Swaps at a nanobody's interface with MoeD

The target is bacterial MoeD: MIEIEVKLFATLVKYRPKESDAFKLPDKTTIAGLLSKLNIPEEETKLIFVNGKKQPMTHEVQHGDRVGIFPPVGGG
The starting nanobody, numbered sequentially along the chain shown: QVQLQESGGGLVQAGGSLRLSCAASGNISSFAIIGWYRQAPGKEREFVAGIFFGTPEYADSVKGRFTISRDNAKNTVYLQMNSLKPEDTAVYYCAADYWREEGTYWGQGTQVTVSS
The structures and the binding effects described here are all computed, not measured, and they could be wrong.

The first round swaps F53R and D97R, and predicted binding is weaker. In the starting design, F53 in CDR2 lies against the target's F49 and G52, while D97 in CDR3 touches the target's F9. With both arginines in place, the model no longer settles on a placement. One likely factor is charge, since R53 would bring a positive group close to the target's positive R66. The reference stays as it was.

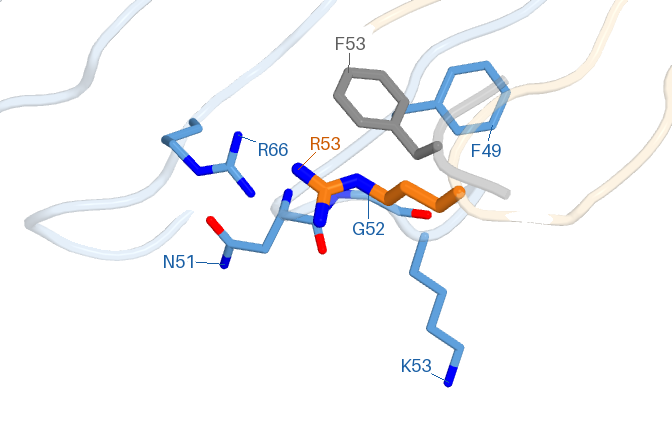
F53R beside the target's F49, N51, G52, K53 and R66, with the old side chain gray, the new one orange, the target blue, and the variant laid onto the earlier design's pose. The close-ups each come from a single predicted structure, whose polar contacts are dashed; the text goes by what most predictions agree on, which may be fewer bonds.

The next round tries F53E and E102D, and predicted binding is about the same. E53 gives up the aromatic contact with the target's F49 but stays against G52 and forms a salt bridge with R66. In CDR3, D102 keeps the salt bridge that E102 made with the target's R16. The binder's D60 also gains a salt bridge with K46. Perhaps the new charge pairing roughly pays for the lost hydrophobic contact. The reference is unchanged.

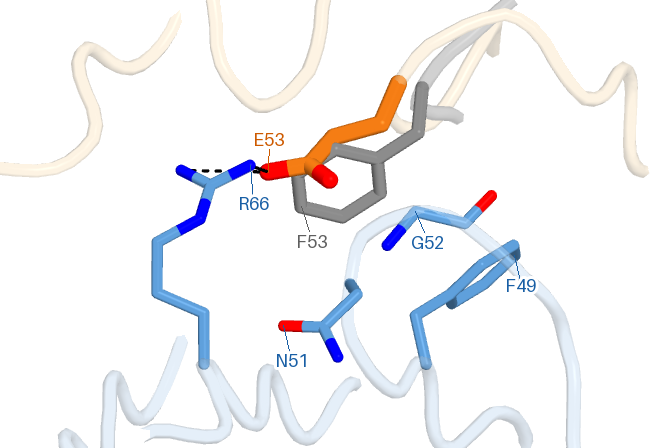
F53E beside the target's F49, N51, G52 and R66.

E57Y and W99I come next, and predicted binding is weaker. E57 in CDR2 rests on the target's L47 and pairs with K54. W99 in CDR3 covers the target's E5, K7, R66, V67 and G68 and hydrogen-bonds to E5. No dependable pose remains for the variant. Isoleucine is smaller than tryptophan and cannot form a side-chain hydrogen bond, which may be part of the cost, though E57Y was changed too. The reference carries on as before.

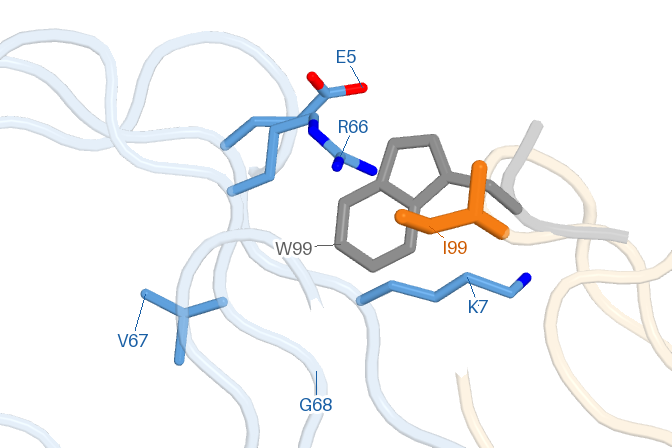
W99I beside the target's E5, K7, R66, V67 and G68, with the variant laid onto the earlier design's pose.

In the fourth round the swaps are I33F and F52Y, and predicted binding is stronger. F33 in CDR1 keeps its contact with the target's F70 but loses the one with F9, which the neighboring A32 picks up. Y52 in CDR2 holds the same three target residues as F52 did: L47, F49 and F70. Both new side chains are aromatic, which should suit this greasy patch, but the contacts hardly change and don't show which swap helps. Both go into the reference.

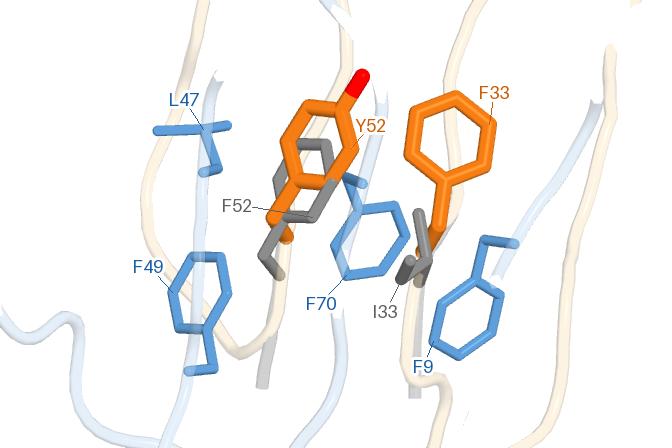
I33F and F52Y beside the target's F9, L47, F49 and F70.

Y58N and Y98R are then made on the new reference, and predicted binding is weaker. Y58 in CDR2 has no lasting contact with the target, and N58 only brushes V73. Y98 in CDR3 grazes the target's K7 and F9, and R98 keeps just the touch on K7. Placing one positive charge near another may hurt, but contacts this slight don't really explain the result. Neither swap is kept.

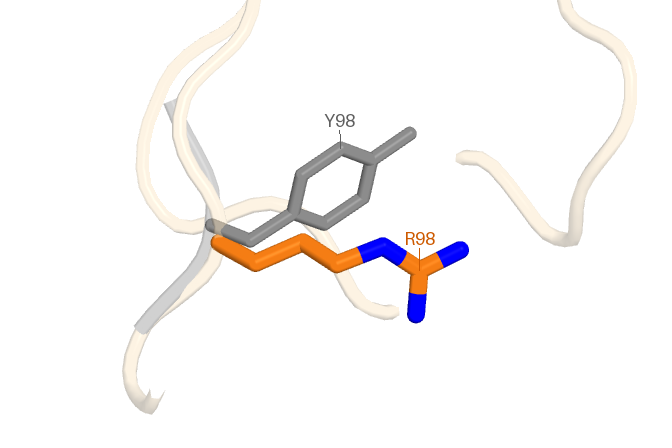
Y98R, with no target residue close enough to be drawn.

The sixth round pairs T55N with Y98L, and predicted binding is stronger. At the edge of CDR2, T55 only skims the target's F49, whereas N55 rests firmly against it. L98 makes the same light contacts with K7 and F9 that Y98 made. The fuller contact at position 55 is the visible gain, though the two swaps were not tested apart. Both join the reference.

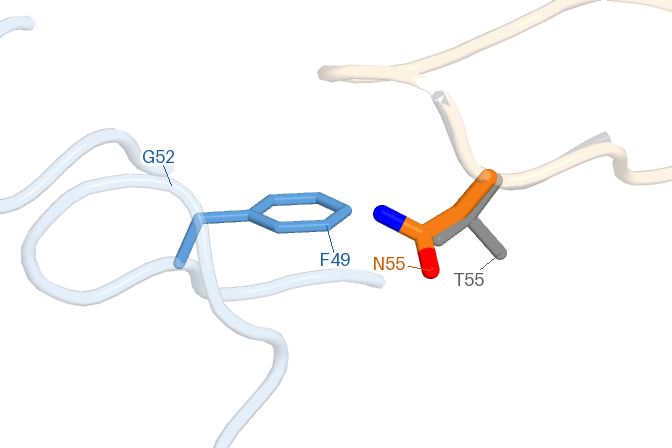
T55N beside the target's F49 and G52.

Now F53R returns, this time with D97F, and predicted binding is much weaker. In the current reference, F53 lies against the target's F49, G52 and F70, and D97 against F9. The variant has no settled pose. As in the first round, a positive charge near the target's R66 is a plausible problem, but position 97 changed both times, so the blame can't be assigned. The reference holds.

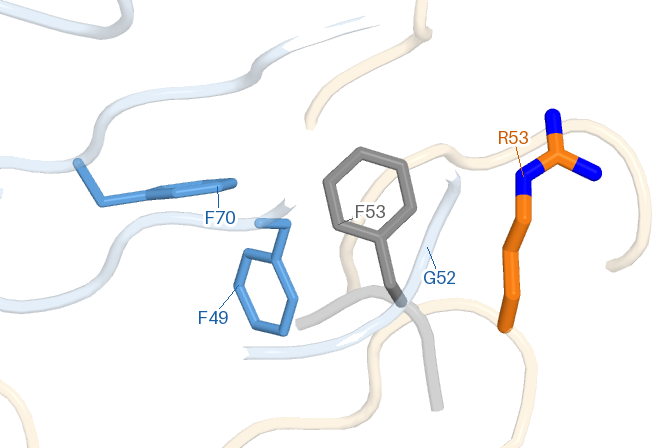
F53R beside the target's F49, G52 and F70.

Y52P and W99D are the next pair, and predicted binding is much weaker. Y52 spans the target's L47, F49, F70 and V73, and W99 has the broad CDR3 contact, now including F9 and a backbone hydrogen bond to K7. Both large aromatic rings disappear at once, and the pose goes with them. Losing that much surface probably matters, and D99 would also put a negative charge near the target's E5. The reference stays.

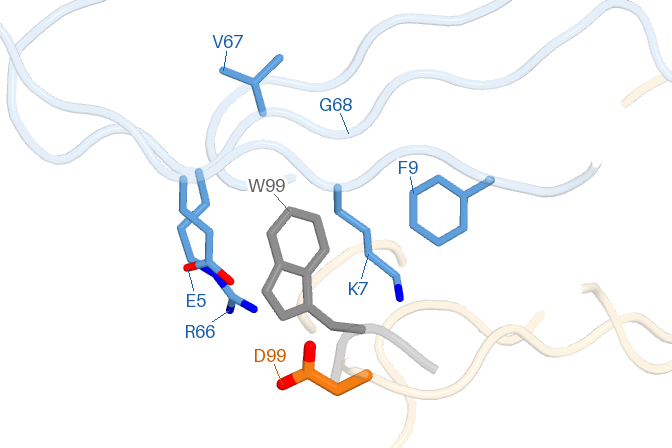
W99D beside the target's E5, K7, F9, R66, V67 and G68.

With N55I and L98Q, predicted binding is weaker. I55 still lies against the target's F49, and Q98 still grazes K7 and F9. What disappears is elsewhere: the salt bridge between the binder's E57 and the target's K54. That loss may contribute, but the contacts leave much of the drop unexplained. The reference is not altered.

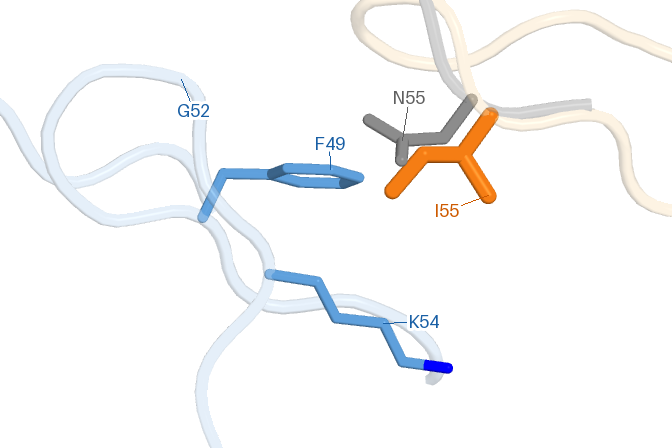
N55I beside the target's F49, G52 and K54.

Y52E and L98G follow, and predicted binding is much weaker. Y52 sits among the target's L47, F49, F70 and V73, all of them hydrophobic, and the model finds no reliable placement once it is replaced. A negative charge is a poor match for such surroundings, which is the likeliest reason, although L98G could add to the damage. The reference remains.

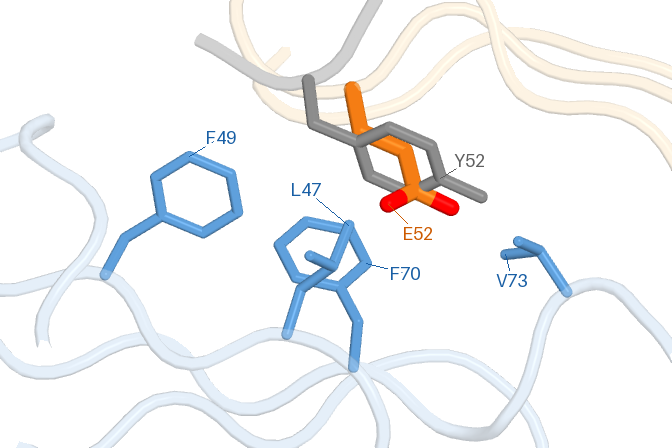
Y52E beside the target's L47, F49, F70 and V73.

The same position is swapped again in Y52L, together with L98D, and predicted binding is much weaker. Leucine is hydrophobic, yet the variant still has no stable pose against L47, F49, F70 and V73. It lacks the ring and the hydroxyl of tyrosine, and either could matter here. L98D brings in a charge as well, so the cause stays open. The reference is kept.

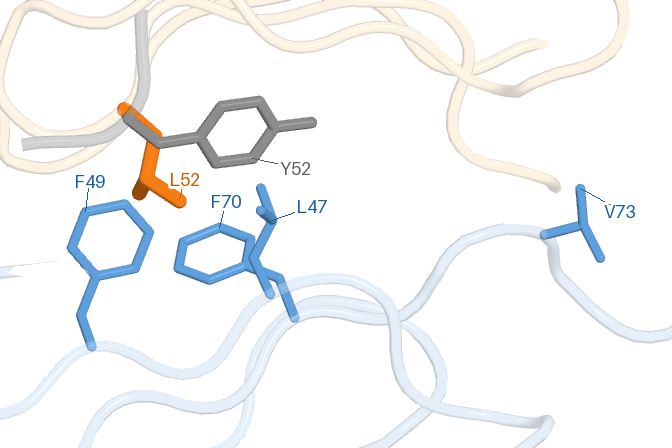
Y52L beside the target's L47, F49, F70 and V73.

Y52L appears once more, now with F53Y, and predicted binding is much weaker. F53Y keeps an aromatic ring next to the target's F49, G52 and F70, but again the complex has no trustworthy pose. Y52L has now failed with two different partners, which makes the loss of the tyrosine a stronger suspect without proving it. Nothing is carried forward.

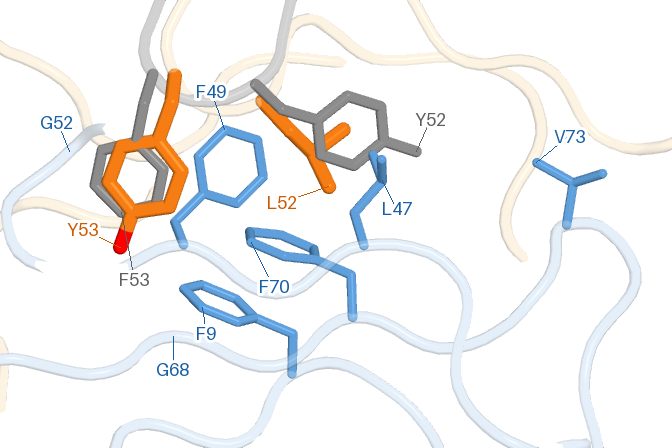
Y52L and F53Y beside the target's F9, L47, F49, G52, G68, F70 and V73.

F53E comes back with E57I, and predicted binding is much stronger. The binder shifts on the target. E53 forms a salt bridge with R66 and hydrogen-bonds to the backbone of G52. I57 gives up E57's salt bridge with K54 but now covers the target's L47, F49 and F70. Y52 leaves L47, reaches F9 and hydrogen-bonds to the backbone of G68, and F33 regains F9. A likely reading is that each side chain now matches its surroundings, charge facing charge and hydrophobic facing hydrophobic. F53E made little difference alongside E102D, so the gain may depend on E57I or on the pair. Both enter the reference.

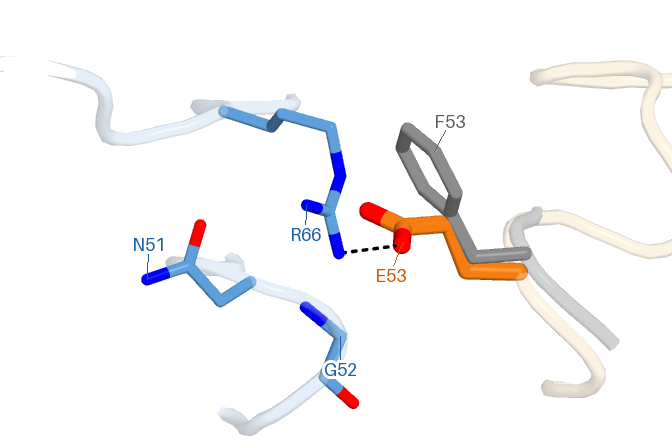
F53E beside the target's N51, G52 and R66, with the old binder laid onto the new pose.

Against this reference, E53D and R100N are tried, and predicted binding is much weaker. E53 holds R66 and G52, while R100 in CDR3 makes a backbone hydrogen bond to the target's E5. The variant finds no firm pose. D53 keeps the negative charge on a shorter side chain, which may not reach as well, and N100 removes a positive charge near E5. The two effects can't be separated. The reference stands.

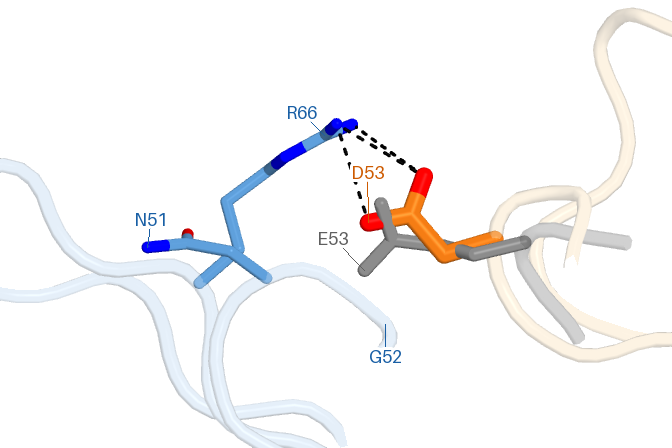
E53D beside the target's N51, G52 and R66.

F33L and L98F are next, and predicted binding is weaker. L33 still touches the target's F9 and F70, and F98 keeps the backbone hydrogen bond to K7. The binder's A32 and D97 even gain contacts, with K7 and F9. The one recorded loss is the hydrogen bond from E102 to the backbone of the target's E19, which may account for some of the drop. The reference is unchanged.

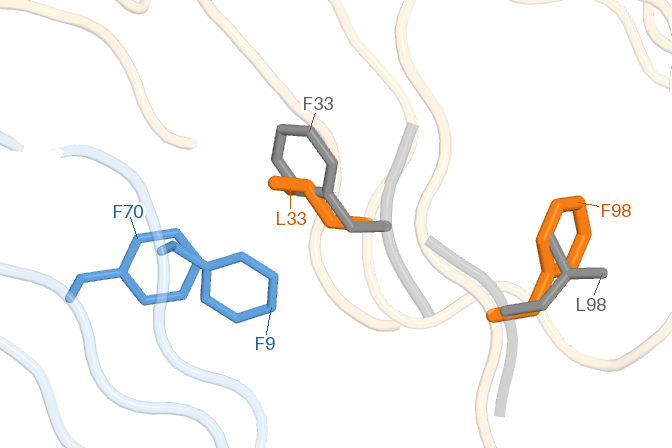
F33L and L98F beside the target's F9 and F70.

F33L is then paired with Y52P, and predicted binding is much weaker. L33 again keeps F9 and F70, but P52 makes no lasting contact where Y52 had touched F9, F49, G68 and F70. E53 loses its contact with G52, and N55 loses both F49 and its hydrogen bond to the backbone of G52. A new salt bridge from R100 to E5 doesn't make up for this. Proline offers neither an aromatic ring nor a hydroxyl, so Y52P is the likelier culprit. The reference stays put.

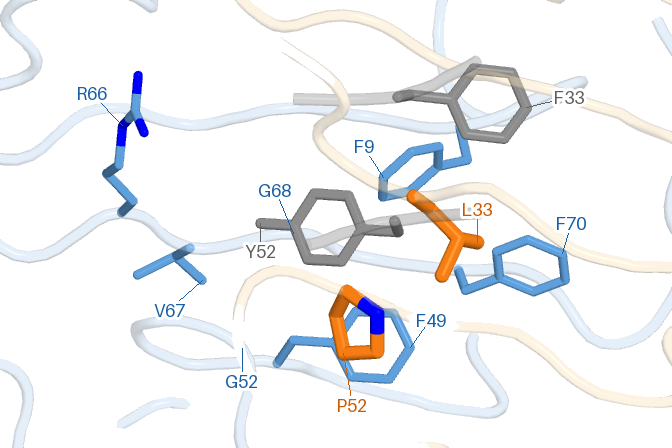
F33L and Y52P beside the target's F9, F49, G52, R66, V67, G68 and F70.

I57L and G103F follow, and predicted binding is much weaker. L57 stays on the target's F49 and F70 but loses L47, and F103 in CDR3 only grazes R16, as G103 did. Isoleucine and leucine are equally greasy, so shape may matter here, but one lost contact seems too little for so large a drop. The reference is retained.

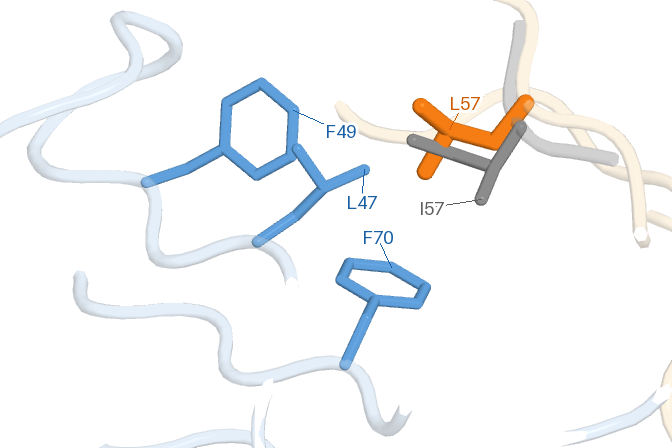
I57L beside the target's L47, F49 and F70.

In the last round the swaps are N55G and R100Q, and predicted binding is much weaker. N55 rests on the target's F49 and hydrogen-bonds to the backbone of G52, and glycine has no side chain to do either. Q100 drops the positive charge near E5. No convincing pose is left, and either swap could be responsible. The reference is final.

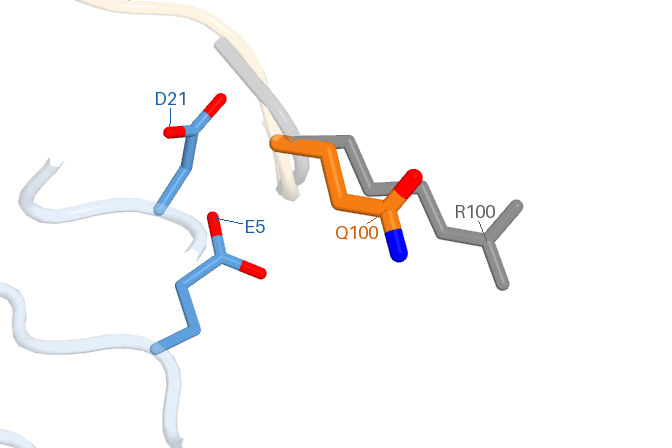
R100Q beside the target's E5 and D21, with the variant laid onto the earlier design's pose.

The best design is the one reached with F53E and E57I, which also carries I33F, F52Y, T55N and Y98L: QVQLQESGGGLVQAGGSLRLSCAASGNISSFAFIGWYRQAPGKEREFVAGIYEGNPIYADSVKGRFTISRDNAKNTVYLQMNSLKPEDTAVYYCAADLWREEGTYWGQGTQVTVSS
Its predicted binding is much stronger than the starting design's, and its modelled interface is moderately confident.

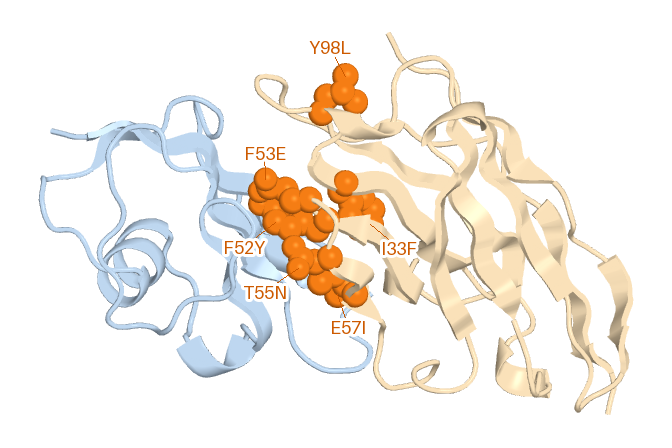
The whole final complex, with the target pale blue, the binder pale orange, and the side chains that differ from the start as orange spheres.

The predictions favor a binder that covers the target's hydrophobic patch of F9, L47, F49 and F70 and meets the charged and polar groups around it. Position 52 looks best as tyrosine: proline, glutamate and leucine all did badly there, though always alongside another swap. Position 33 favors a large hydrophobic side chain, with phenylalanine ahead of leucine in paired tests only. Position 57 suits isoleucine, while tyrosine and leucine came up short in pairs. Position 53 favors glutamate, facing R66 and G52; arginine is best avoided there, and aspartate is doubtful. At position 55, asparagine can both rest on F49 and bond to G52's backbone.

In CDR3, W99 is worth keeping for its broad contact with E5, K7 and R66, and R100 for its place by E5, since both neutral replacements did badly in pairs. L98 and E101 meet K7 through their backbones, so their side chains may matter less for that contact, though no swap tried at L98 improved on leucine. E102 bonds to the backbone of E19 and S20 but sits near the like-charged D21, and what would suit that spot best remains open.